Designing a minibinder for an actinomycete SH3 domain protein

The target is the histone acetyltransferase Rv0428c-like SH3 domain-containing protein from Actinomycetes.

Target sequence, possibly one domain of the protein: MNQALARLAGLPLGTRVVVRYRIPGGSTDALGELAARDALSCTVATRTGEVVVALADVQLAKEVPPPPPRRDRRII

Starting binder sequence: DREFLRRFLNRVKEFVKENAGGDDELQYVLDDYENKVLAAKSEEEAKDYLLDFLDYIWFILQESSSADKEVIAAIKSLYDEFEDYEEENQ

All structures and outcomes here are model predictions, not experimental measurements.

1. Is predicted binding to the target worse or better with Y49Q in the binder? Result: neither; it is about the same. On the binder's third helix, glutamine rests against target T48 just as tyrosine does, which suggests that this contact needs no aromatic ring. The starting sequence remains the working design.

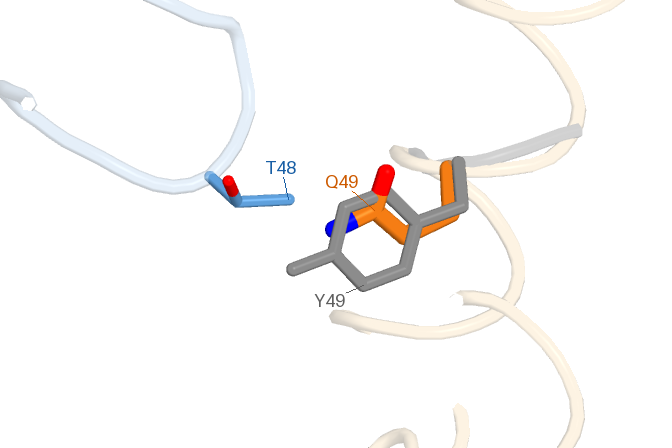
Y49Q beside target T48, with the old side chain in gray, the new one in orange and target residues in blue. Only one of the repeated predictions is pictured each time, with dashes for its possible hydrogen bonds; the text goes by what most predictions agree on, which may be fewer bonds.

2. Is Y33F/D48N/D52E predicted to be a gain-of-affinity mutant? Result: no, it reduces modelled affinity. Binder D52 forms a salt bridge with target R47, but the longer glutamate contacts target L31 instead. Binder N48 stays against target R47 and T48 without its charge, and F33 loses an already marginal contact. Poorer charge pairing with R47 is a plausible cause, though no mutation is tested alone.

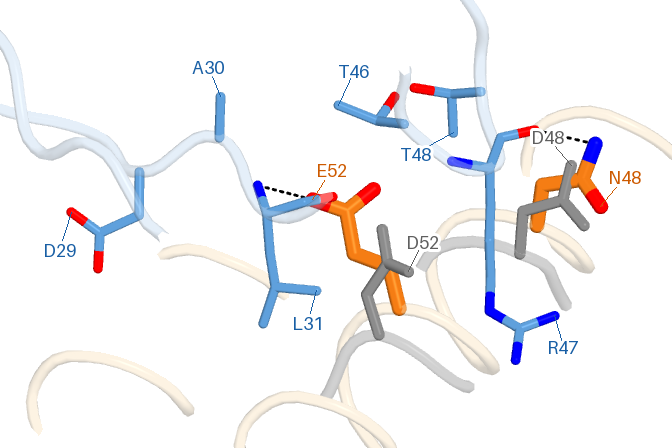
D52E and D48N near target L31, R47 and T48.

3. Would the D48E/D55Y mutant be expected to bind more weakly than the working design, or more strongly? Result: more weakly, most likely. Binder E48 gains a salt bridge to target R47, but replacing D55 removes bridges to both R16 and R47. The tyrosine lies against target L31 and prolines P66 to P68, while binder W58 loses its hydrogen bond to the P66 backbone. The new packing may be a poor trade for these polar contacts.

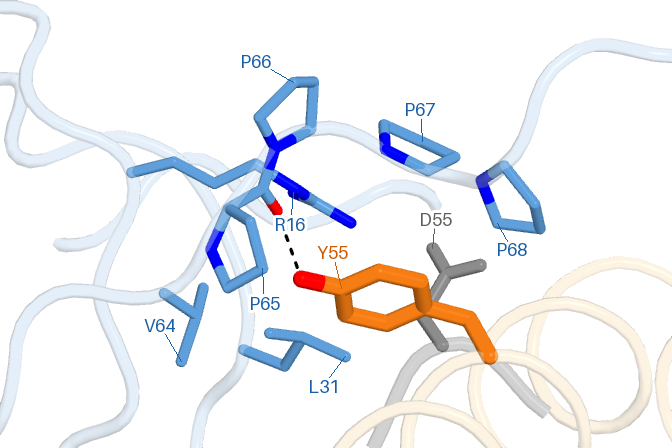
D55Y with target R16, L31 and P65 to P68.

4. Would the binder be predicted to bind better or worse after E25K/E63V? Result: far worse. Binder E25, on helix 2, pairs with target R20, whereas binder E63 only grazes target K62. The mutant cannot be placed reliably on the target, so its contacts are unknown. Repulsion between the new lysine and R20 is a reasonable guess.

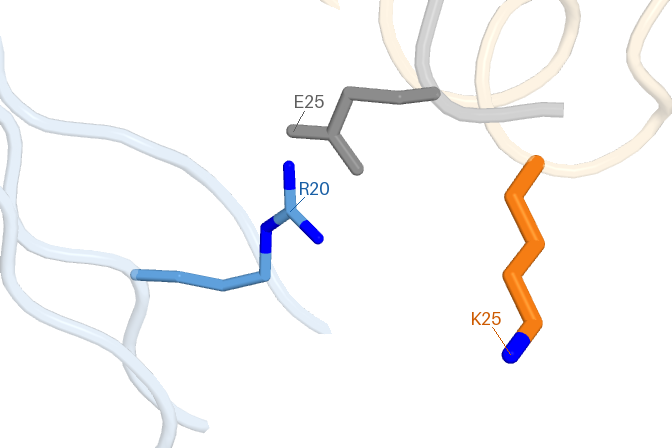
E25K near target R20, with the mutant laid onto the working design's pose.

5. If L51G were adopted, would it be worth keeping for binding? Result: not especially; predicted binding barely changes. Binder L51 leans on target R47 from helix 3, and glycine gives up nearly all of that contact, so this packing seems to contribute little. The working design is still the starting sequence.

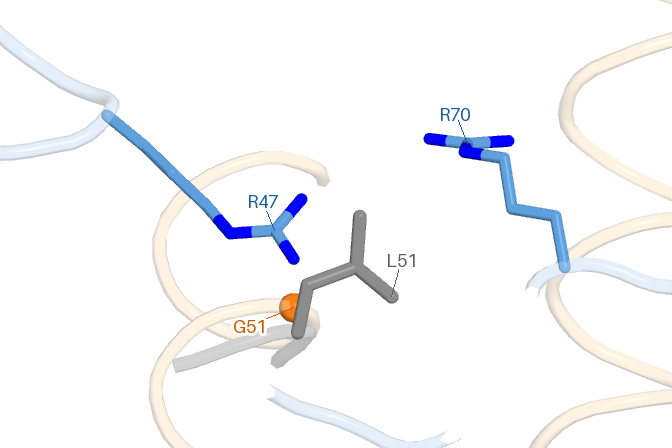
L51G with target R47 and R70.

6. Is modelled binding worse or better with D48A/F59L/E83Y? Result: better. On helix 3, A48 keeps contact with target R47 but leaves T48, and L59 keeps target K62 and P65 but leaves V64. On helix 4, Y83 packs against target R70 in place of a salt bridge, and aromatic rings often suit arginine's flat charged group. The gain cannot be assigned to any one mutation, and all three enter the working design.

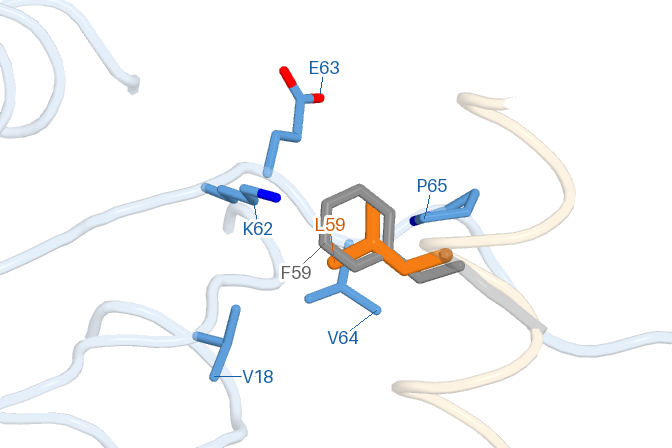
F59L beside target K62, V64 and P65.

7. Does E25Q/Y79W bring a gain in predicted affinity? Result: no, it brings a loss. Neutral Q25 gives up the salt bridge to target R20 and only brushes K62. On helix 4, W79 covers target P67 and P68 as the tyrosine does. The missing bridge is the more visible change, but the larger ring could also be responsible. Neither mutation is kept.

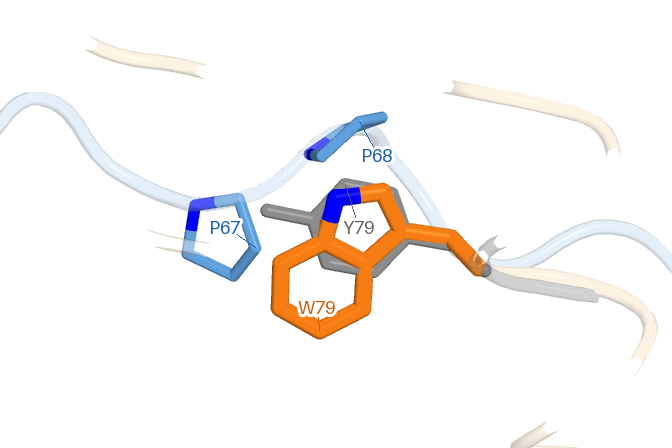
Y79W against target P67 and P68.

8. Would the E63R mutant be expected to bind more weakly or more strongly than the working design? Result: probably neither; they are roughly equal. Binder E63 now has a salt bridge with target K62, and arginine puts a like charge there instead. Binder E25 picks up a bridge to K62, which may compensate. The working design keeps E63.

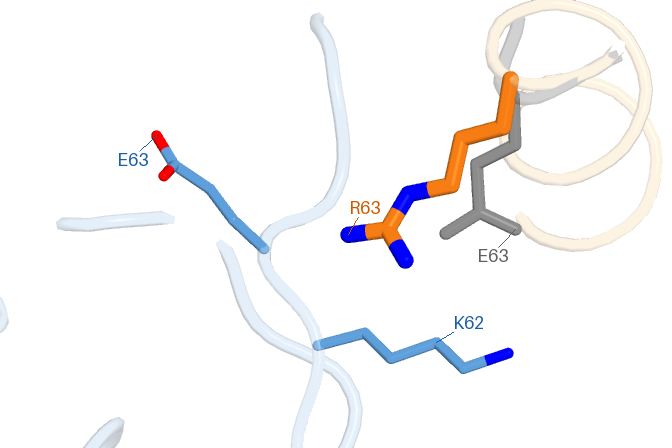
Binder mutation E63R next to the target's K62 and E63.

9. Would the binder bind better or worse after E45T/Y56L/K76F? Result: neither, it is predicted to be similar. Binder L56 loses the tyrosine's hydrogen bond to target R20 but touches L31 as well as V18. F76 adds target R71 to its contact with P68, while T45 nearly lets go of target T48. Gains and losses may cancel, and none of these mutations is carried forward.

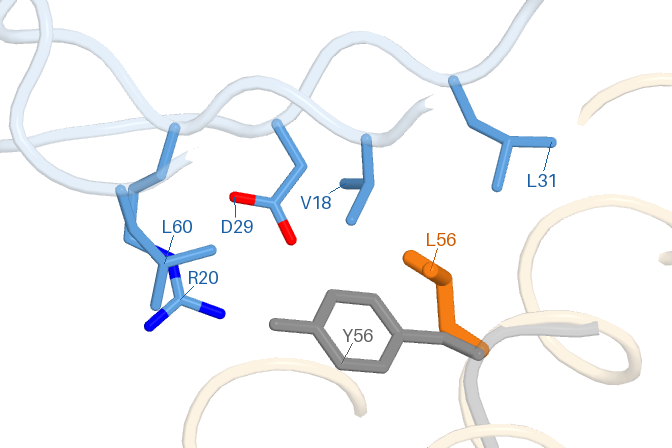
Y56L among target V18, R20, D29 and L31.

10. If Y56R were adopted, would it be worth keeping? Result: yes, predicted binding improves with it. From helix 3, arginine lies across target V18 and L31 and forms a salt bridge with D29. Its long hydrocarbon stem and charged tip appear to suit a hydrophobic patch bordered by an acid, even though the hydrogen bond to target R20 gives way to a nearby like charge. R56 joins the working design.

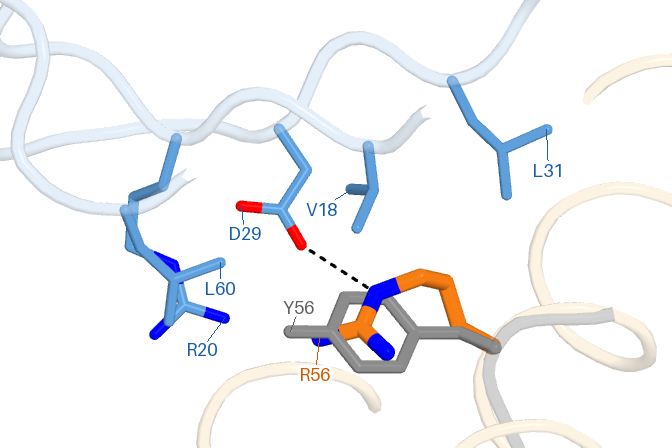
Y56R among target V18, R20, D29 and L31.

11. Is predicted binding worse or better with Y79W alone? Result: much worse. Both rings sit against target P67 and P68, but with tryptophan present, binder W58 loses contact with P67. The bulkier ring may fit poorly along these rigid prolines, although the contacts do not explain so large a drop. Y79 stays.

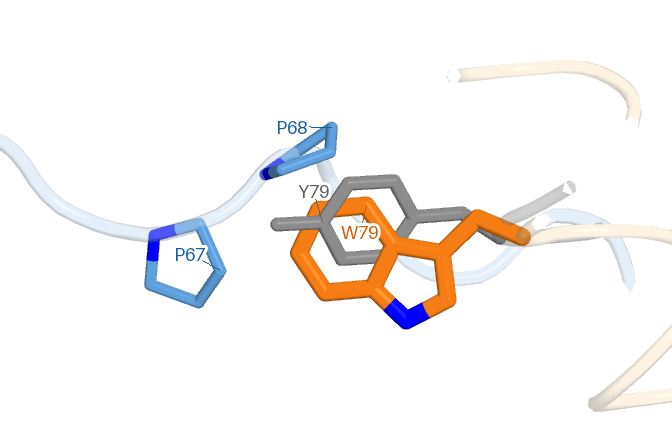
Y79W beside target P67 and P68.

12. Is S77D a gain-of-affinity substitution? Result: no, computed affinity is essentially unchanged. Binder S77, on helix 4, has no lasting target contact, whereas aspartate forms a salt bridge with target R71. Exposed charge pairs often yield little because water competes for both partners. Binder W58 again loses target P67, so that loss alone is unlikely to explain the previous result. The mutation is set aside.

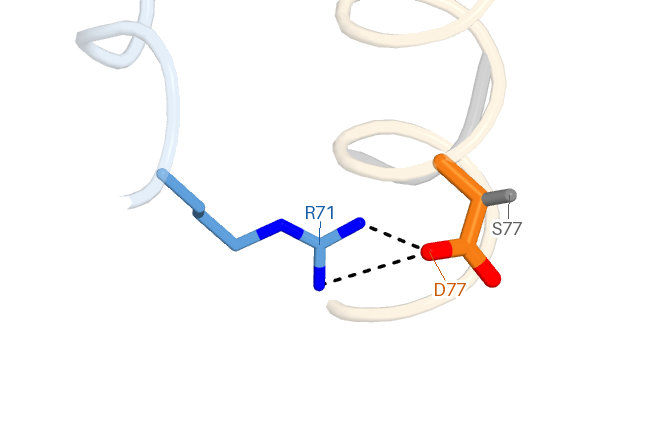
S77D near target R71.

13. Would the L59A/S77D mutant be expected to bind more weakly or more strongly than the working design? Result: more strongly, most likely. Binder A59 keeps target P65 and leaves K62, D77 again pairs with target R71, and binder D52 gains contact with target L31. Since S77D alone changes little, alanine seems to make the difference, by itself or together with D77. A small side chain may help helix 3 settle against the target. Both mutations enter the working design.

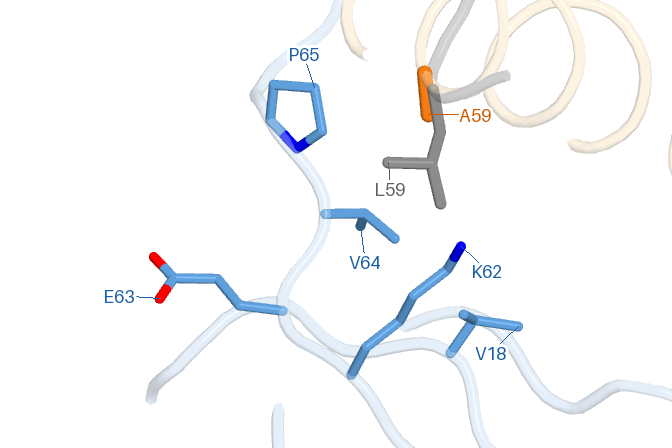
L59A beside target K62, V64 and P65.

14. Would the binder be predicted to bind better or worse after D32I/I60M/A73D? Result: worse. Binder D32, on helix 2, hydrogen bonds to target T28 and the backbone of D29, while isoleucine only rests against T28. Binder positions 60 and 73 make no consistent target contact before or after. That points toward D32I, though indirect effects of the other two remain possible. All three are dropped.

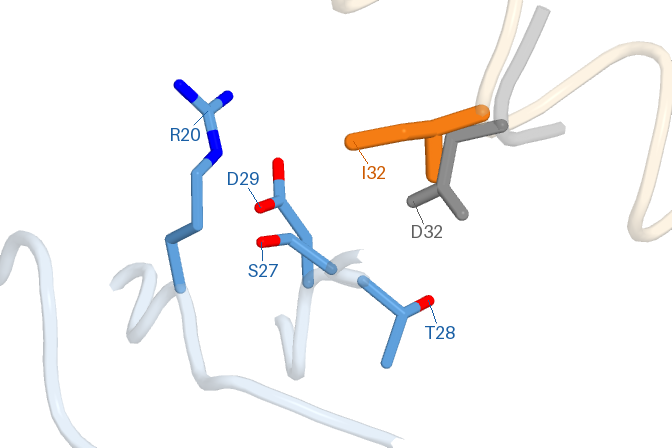
D32I beside target S27, T28 and D29.

15. Would R56V be worth keeping for binding? Result: no, predicted binding declines sharply. The short valine retains target L31 but loses V18 and the salt bridge to D29. Binder Y28 also rearranges its hydrogen bonds. This supports the idea that arginine's reach and charge matter here, and R56 stays.

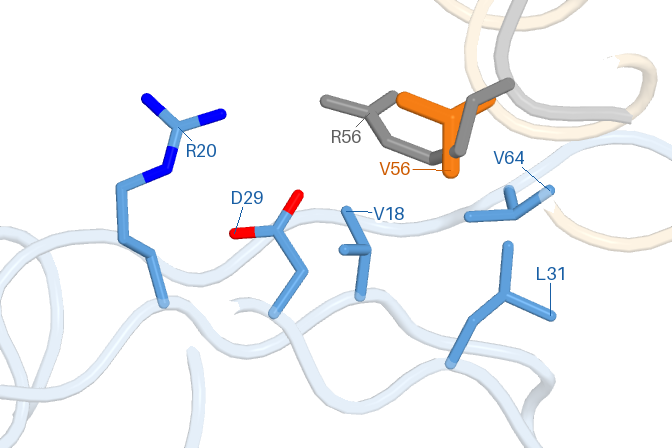
R56V among target V18, D29 and L31.

16. Is modelled binding worse or better with D32I alone? Result: worse. Isoleucine touches target T28 and D29 and removes an acid from beside D29, yet its side chain cannot hydrogen bond to that strand. Binder Y28 also loses bonds to target R20 and the S27 backbone. The aspartate's hydrogen bonds appear to outweigh any charge repulsion, so D32 remains.

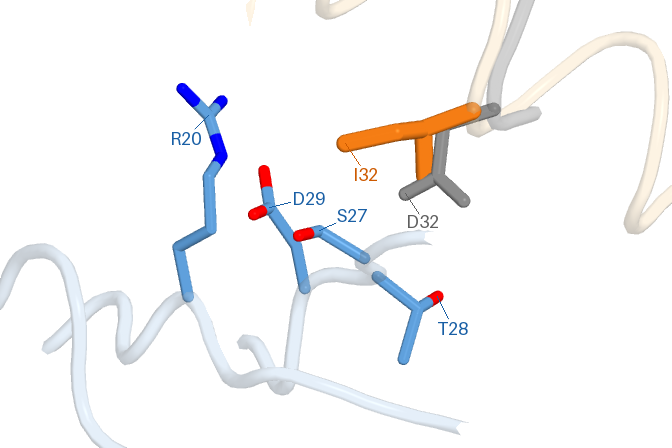
D32I with target R20, S27, T28 and D29.

17. Does Y28W raise predicted affinity? Result: no, it is about the same. On helix 2, Y28 hydrogen bonds to target R20, S27 and the backbone of S27 and T28. Tryptophan exchanges those bonds for broad packing over target R20 and S27 to D29. Either large ring seems to serve, and the working design keeps tyrosine.

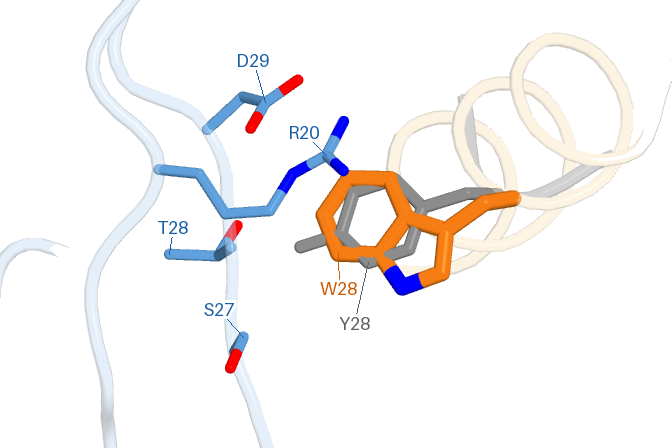
Y28W with target R20, S27, T28 and D29.

18. Would the D23T/L51S mutant be expected to bind more weakly or more strongly? Result: more weakly, most likely. Binder position 23, in a loop, has no regular target contact either way. S51 gains a hydrogen bond to target R47, but binder D52 and D55 both lose their salt bridges to it. Since glycine is tolerated at 51 in the starting design, those lost bridges are a likelier cause than the missing leucine. Neither mutation is kept.

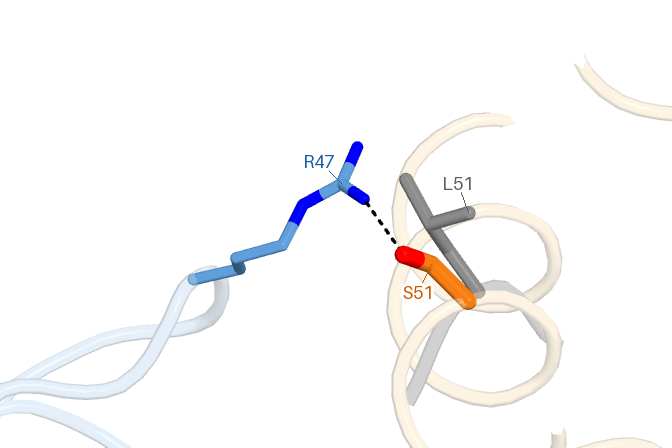
L51S beside target R47.

19. Would the binder be predicted to bind better or worse after E25W/Y28E/E87Y? Result: worse. W25 loses the salt bridge to target R20, and E28 only skims R20, abandoning the tyrosine's packing and hydrogen bonds. On helix 4, Y87 gains a hydrogen bond and packing with target R74, which apparently cannot offset the losses on helix 2. The working design is unchanged.

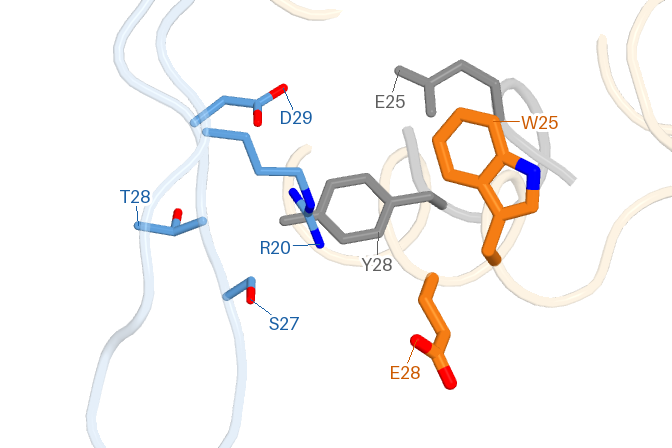
Y28E and E25W near target R20, S27, T28 and D29.

The best design overall is mutant 13, which carries D48A/Y56R/F59A/S77D/E83Y relative to the start. Its interface is modelled with confidence, and it is predicted to bind far better than the starting design.

Final sequence: DREFLRRFLNRVKEFVKENAGGDDELQYVLDDYENKVLAAKSEEEAKAYLLDFLDRIWAILQESSSADKEVIAAIKDLYDEFYDYEEENQ

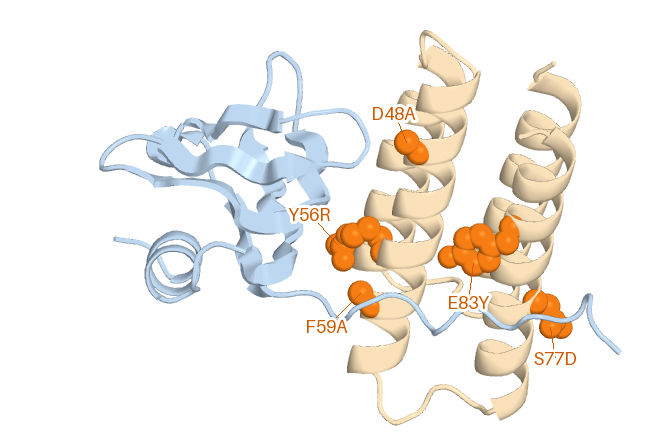
The final complex, with the target in pale blue, the binder in pale orange and side chains that differ from the start as orange spheres.

Along the target's strands, the predictions favor arginine at binder position 56, long enough to cover target V18 and L31 and pair with D29. They also favor hydrogen bonding from binder D32 to target T28 and the D29 backbone, and a large aromatic ring at position 28. An acid at 25, facing target R20, looks useful, though it is only ever changed alongside other residues.

Around the target's arginines, the favored design keeps acids at binder 52 and 55, both pairing with R47 and the latter also with R16. Helix 4 meets target R70, R71 and R73 with D77, D80, Y83 and D84. Along the target's prolines, it has binder W58, Y79 and a small residue at 59, with alanine doing best in the company of D77.

The predictions argue against tryptophan at binder 79, valine at 56, isoleucine at 32, and combinations that break the salt bridges to target R20 or R47. They also caution against judging a mutation by one new contact, since an added salt bridge or hydrogen bond can leave modelled binding unchanged or come at the expense of its neighbors.